# Editing a minibinder against a DjlA N-terminal domain protein

The surface this binder covers is built mostly from helices, with loops at its edges. Nonpolar side chains and several tyrosines lie along it, interspersed with acidic and small polar residues. It belongs to a co-chaperone DjlA N-terminal domain-containing protein from Bacteroidota, and the binder is a 64-residue miniprotein that lays two helices against it.

Target sequence: MTDKERLYEHMGELIYAIAMADGKIQKEEQDAIDEILKNHKWASNIKWSFDYEKEHHHTVREVYHKVMSYCIAHGPSEEYVEFVDVMIRVADASNGIDEDEYALINEFSYKLSEHFQGDLDKLH

Starting binder: MARLRRLLRRLRRLADEKVAAGDRDPAAAQEVLDLLAEVVAEAIAVMEEVEREERGERPGGRRQ

The two are predicted to dock like this:
Amino acid sequence: MTDKERLYEHMGELIYAIAMADGKIQKEEQDAIDEILKNHKWASNIKWSFDYEKEHHHTVREVYHKVMSYCIAHGPSEEYVEFVDVMIRVADASNGIDEDEYALINEFSYKLSEHFQGDLDKLH
Amino acid sequence: MARLRRLLRRLRRLADEKVAAGDRDPAAAQEVLDLLAEVVAEAIAVMEEVEREERGERPGGRRQ
Repeated sequence: MTDKERLYEHMGELIYAIAMADGKIQKEEQDAIDEILKNHKWASNIKWSFDYEKEHHHTVREVYHKVMSYCIAHGPSEEYVEFVDVMIRVADASNGIDEDEYALINEFSYKLSEHFQGDLDKLH
Repeated sequence: MARLRRLLRRLRRLADEKVAAGDRDPAAAQEVLDLLAEVVAEAIAVMEEVEREERGERPGGRRQ
């Protein structure tokens, strides 16, 4: 399995976390997820991991921390911007971003950035 | 590195303000995304510069 395949499996996990932030996946969010997958080069990896997390009923926190740990270990990547973009697209599908979804988007973005700053500070 | 630190401070202030206020506006989430994109781009650029310096590939910059 390539690094890209694993990376996009993590996107599927993050989509699961944002969609389940309020305890259920709303129809509008499922529709947005389906649209993201329709034309995505890595759709099979994304869908597999999303379905896996959904089937196993993992908590949003468990899934979120798994993705964060991966991103922290691998350093800065342009694809993390795509992760957040996808999170926003799914969260916004149901008439605005609710509080739990916004908290996940903000926490992911800020903690990654903080970690990258720390990594770069060590290069002094 | 100074630019990266400024971007991180802006992101932290925005996140603290928006989480506390419970703001649900997609425009606020888009601002977070825009800042993250700048942070990631700057972090990659810094890492690439460090790697070039370690290999001695930086044209002329090493002696300026």

The binder's first helix follows the target from D121 back to Y102. A connecting loop passes the target's I97 to E99, and the second helix returns across I88, V84 and V81 toward P76. Every structure and outcome here comes from computational assessment of the interface, with nothing measured in a lab. Each round edits the best design so far and is compared with it.

Round 1. L8I + L36F ranks higher than the starting design. In the second helix, the binder's L36 touches the target's V84 and S109, while phenylalanine also reaches Y80 and V81. In the first helix, I8 keeps the target's S113 and Q117 but gives up Y110 and E114. The ring's broader nonpolar contact is a plausible source of the gain, though this round cannot separate the edits. Both are carried forward.

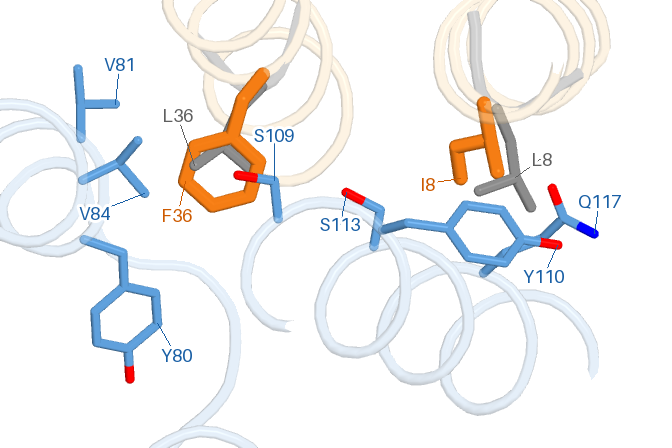
L36F and L8I beside the target's Y80, V81, V84, S109, Y110, S113 and Q117, with old side chains gray, new ones orange and target residues blue. Each close-up shows one of several predicted models, with close polar atoms joined by dashes; the text follows the consensus of the predictions, so the two can differ.

Round 2. With I44Y, predicted affinity decreases. This second-helix isoleucine rests against the target's P76, S77 and E78, whereas tyrosine meets only P76. The long aromatic side chain probably fits this junction of loop and helix less well, so I44 stays.

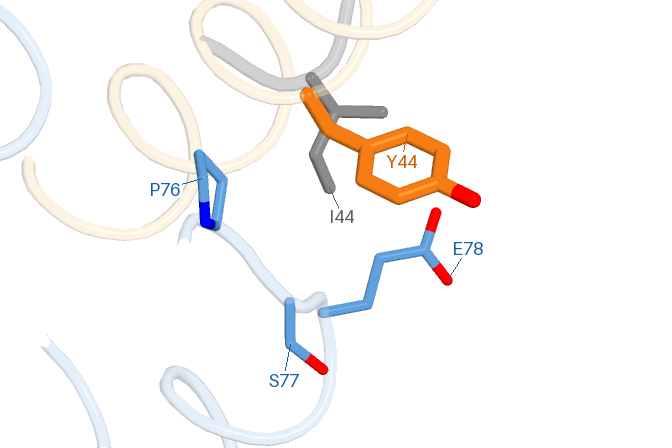
I44Y with the target's P76, S77 and E78.

Round 3. L33K + V40S leaves the ranking about the same and is not kept. In the second helix, K33 loses leucine's contact with the target's V81, stays against V84 and I88, and forms a salt bridge with D85. S40 only grazes V81, which valine covered. The new charge pairing may offset the lost nonpolar contact.

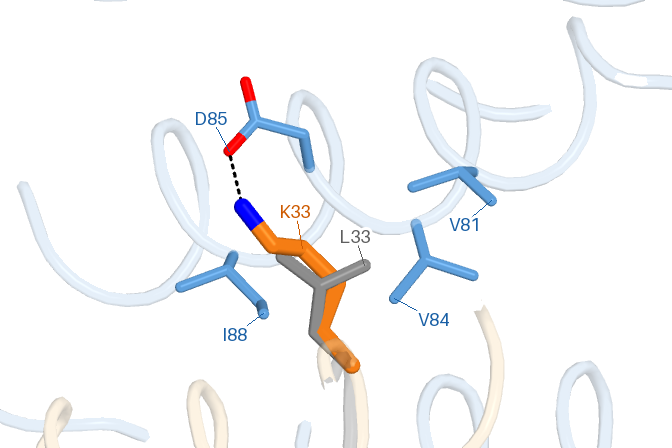
L33K among the target's V81, V84, D85 and I88.

Round 4. M1R comes out behind in the prediction. At the binder's N-terminus, methionine lies across the target's L120, D121 and H124. Arginine retains only H124 and forms no salt bridge with D121, despite their opposite charges. A flexible nonpolar chain seems better suited to the surface around L120, and M1 remains.

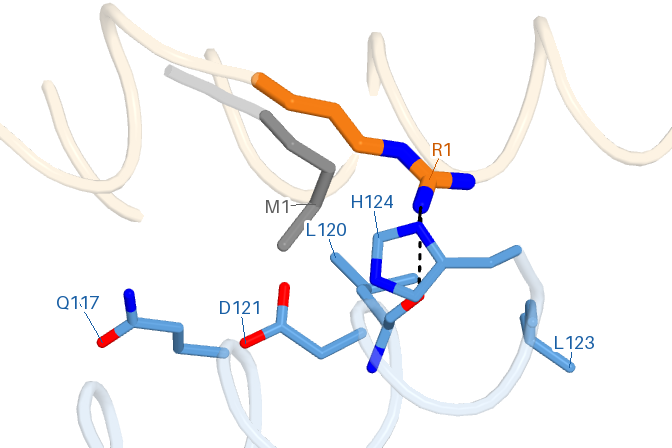
M1R near the target's L120, D121 and H124.

Round 5. A15I makes predicted binding stronger. Both side chains sit in the first helix against the target's N106, but the larger isoleucine probably fills the space more fully. In the binder's loop, R24 also gains a hydrogen bond to the backbone of the target's I97. A15I joins the best design so far.

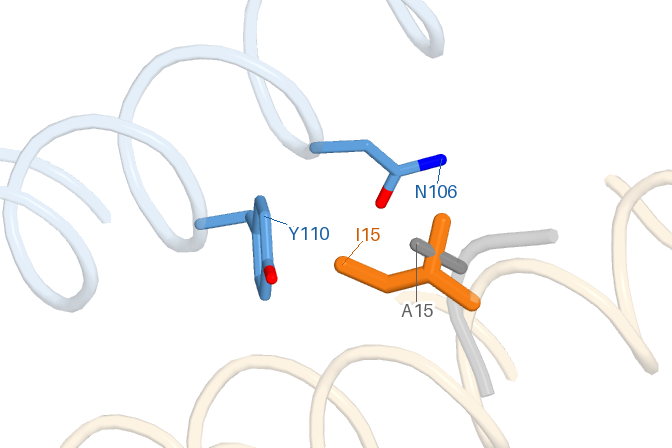
A15I alongside the target's N106 and Y110.

Round 6. After R12A, predicted affinity is essentially unchanged. The first-helix arginine both leans on the target's Y110 and hydrogen-bonds to it, while alanine keeps the contact without the bond. That suggests the bond contributes little. The design retains R12.

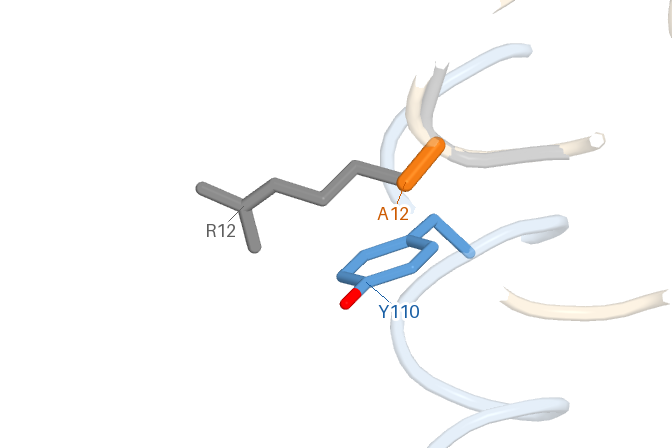
R12A next to the target's Y110.

Round 7. M1V + I44Y ranks lower. Valine at the binder's tip loses the target's L120 and D121, keeping H124, and Y44 again holds P76 without S77 or E78. The tyrosine was already unfavorable alone, so this pair cannot show how much the valine costs. Neither is kept.

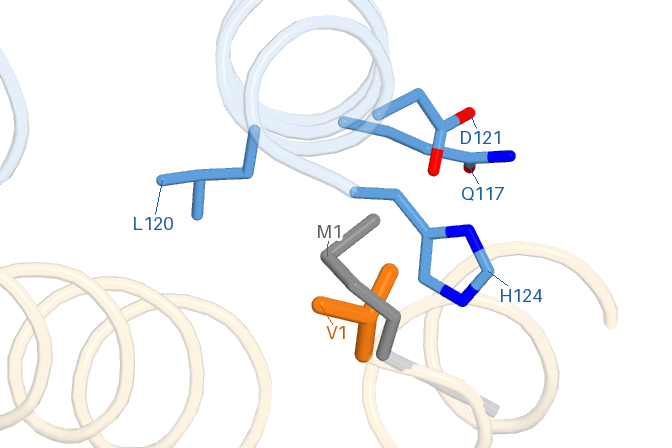
M1V with the target's Q117, L120, D121 and H124.

Round 8. R12L + A37K comes out level in the prediction and is set aside. L12 loses the hydrogen bond to the target's Y110 but still touches that residue and adds E114. In the second helix, K37 meets the target's V81 just as alanine did. Its charge finds no salt-bridge partner, which may be part of why the pair adds nothing.

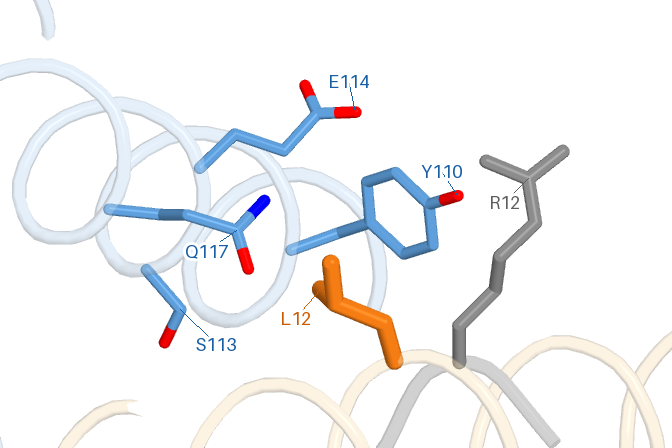
R12L beside the target's Y110, S113, E114 and Q117.

Round 9. Predicted binding is weaker with L4P + L11F. Both first-helix positions actually gain contact: P4 settles against the target's Q117 and L120, which leucine only skimmed, and F11 extends from Y110 to S109 and S113. However, the binder's M1 loses L120, D121 and H124. Proline lacks the backbone NH used in helical hydrogen bonding and may redirect the N-terminus, although the phenylalanine could also contribute. The pair is dropped.

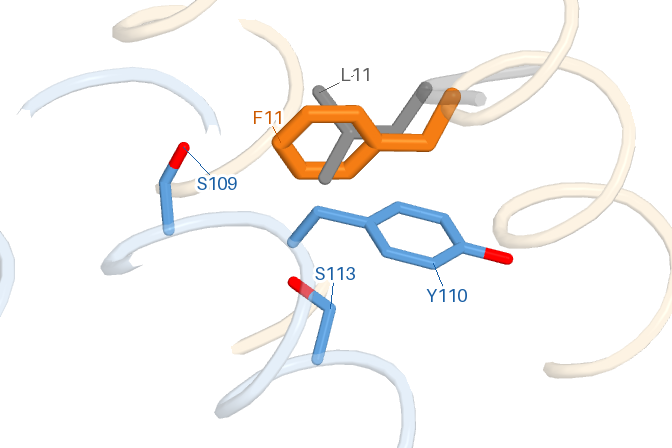
L11F with the target's S109, Y110 and S113.

Round 10. D23E + A29L ranks about the same. In the binder's loop, position 23 goes from a faint contact with the target's Y102 to a hydrogen bond made through its own backbone. In the second helix, A29 touches only the target's I88, while leucine adds I97, Y102 and I105. The contacts do not explain why these additions bring no benefit, and neither edit is adopted.

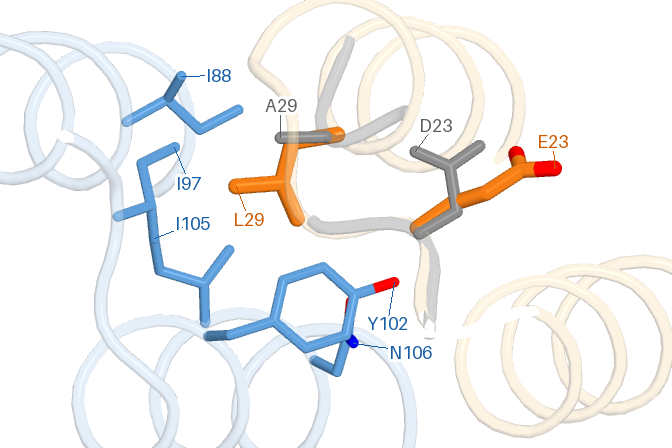
A29L and D23E with the target's I88, I97, Y102 and I105.

Round 11. R24K leaves predicted binding much as it was. The loop arginine touches the target's E99 and Y102 and hydrogen-bonds to the I97 backbone, whereas lysine keeps only Y102. A new bond from the backbone of the binder's D25 to Y102 may compensate. R24 stays.

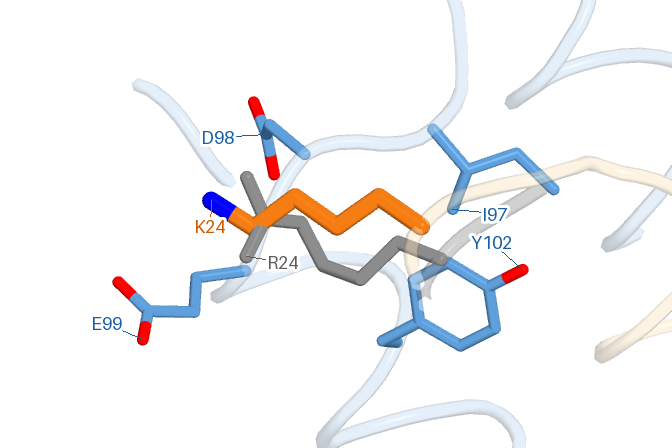
R24K near the target's I97, D98, E99 and Y102.

Round 12. Predicted affinity decreases with F36L. Restoring the original leucine leaves only the target's V84 in contact, giving up Y80, V81 and S109. This isolates one half of the first round's pair and shows that phenylalanine matters in its own right, probably because its broad ring spans a largely nonpolar patch. F36 is retained.

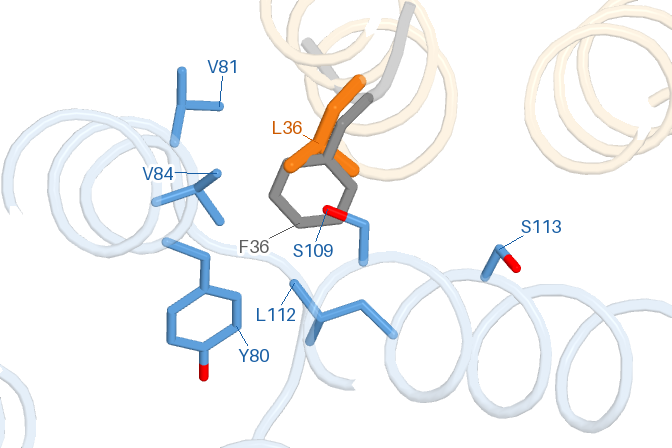
F36L among the target's Y80, V81, V84 and S109.

Round 13. M1V on its own comes out behind in the prediction. The short, branched valine loses the target's L120 and only brushes D121 and H124. Since arginine also lost L120, the position appears to need both reach and nonpolar character. Methionine keeps its place.

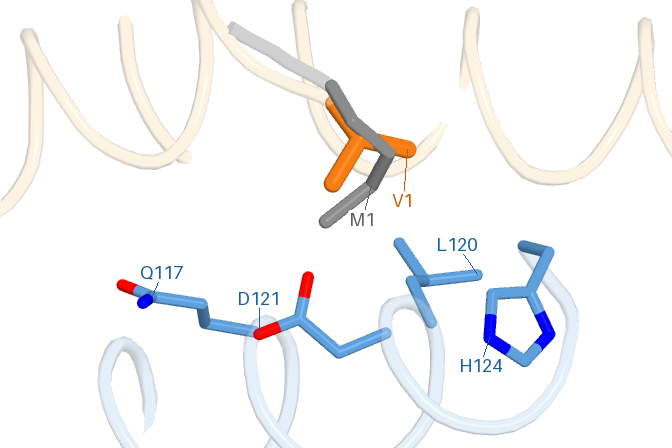
M1V beside the target's Q117, L120, D121 and H124.

Round 14. With R5Y + A29L, the ranking holds about steady. In the first helix, tyrosine stays against the target's Q117 and replaces arginine's salt bridge to D121 with a hydrogen bond, perhaps a roughly even trade. L29 again reaches beyond the target's I88 to I97, Y102 and I105 without an evident return. Neither edit goes forward.

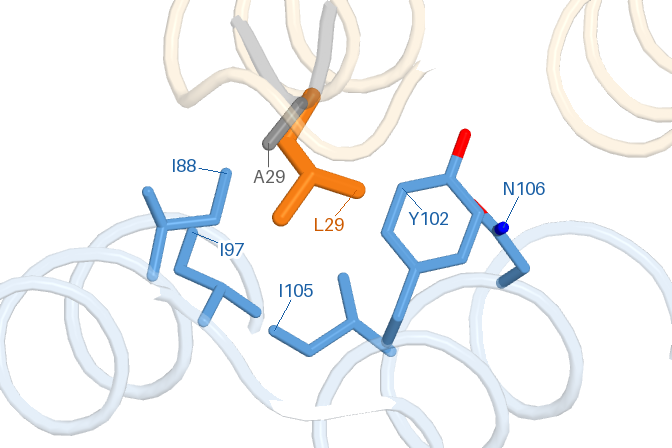
A29L with the target's I88, I97, Y102 and I105.

Round 15. P26A increases predicted affinity and is kept. Near the start of the second helix, proline rests on the target's D92, while alanine makes only glancing contact with D92 and I97. Nearby, the backbone of the binder's D23 gains a hydrogen bond to the target's Y102, and the binder's R24 reaches D98. Farther off, R12 loses its bond to the target's Y110. Removing the rigid proline may let the loop settle, but the same loop contacts appeared with M1V, so they cannot explain the gain alone.

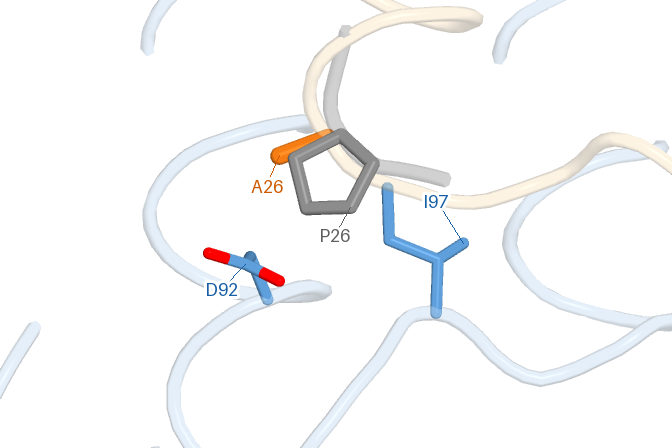
P26A near the target's D92 and I97.

Round 16. D23L + Q30M makes no clear difference to predicted affinity. L23 preserves the hydrogen bond to the target's Y102, which is reasonable for a bond made by the backbone. In the second helix, M30 sits against the target's I88, where glutamine made little contact, while the binder's K18 loses Y102. These changes may cancel, and the pair is not kept.

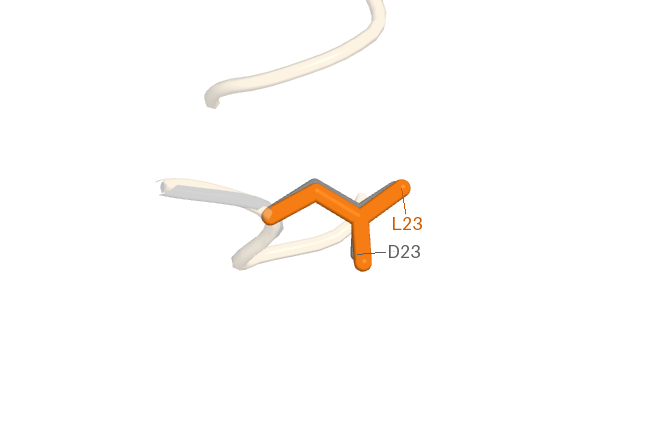
D23L, with no target residue close enough to be drawn.

The best design overall is the one from round 15. It carries L8I + A15I + P26A + L36F, ranks far higher than the start, and has a confidently predicted interface.

Final binder: MARLRRLIRRLRRLIDEKVAAGDRDAAAAQEVLDLFAEVVAEAIAVMEEVEREERGERPGGRRQ

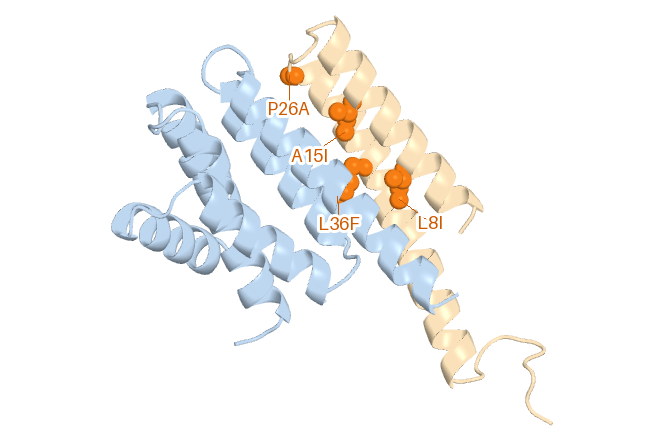
The whole final complex, with the target pale blue, the binder pale orange and the side chains that differ from the start as orange spheres.

## What this target wants from a binder

The predictions favor well-fitted nonpolar side chains along both binder helices. Position 36 prefers phenylalanine to leucine against the target's Y80, V81, V84 and S109. Isoleucine does better than alanine at 15, opposite N106, and better than tyrosine at 44, opposite P76 to E78. At position 1, a long, flexible methionine covers the target's L120, D121 and H124. Alanine is favored over proline at 26. Isoleucine at 8 is compatible with all this, but its own contribution is never isolated.

Polar interactions look more negotiable. The binder's R12 and R24 can each lose a hydrogen bond with little predicted effect, and paired edits that add a salt bridge at 33 or bulk at 29 come out level, so extra contact does not guarantee a higher rank.

The predictions argue against arginine or valine at position 1, leucine at 36, tyrosine at 44, and proline at 4 combined with phenylalanine at 11. Each of these pulls the binder away from a target patch with nonpolar character, whether around L120, Y80 and V81, or P76.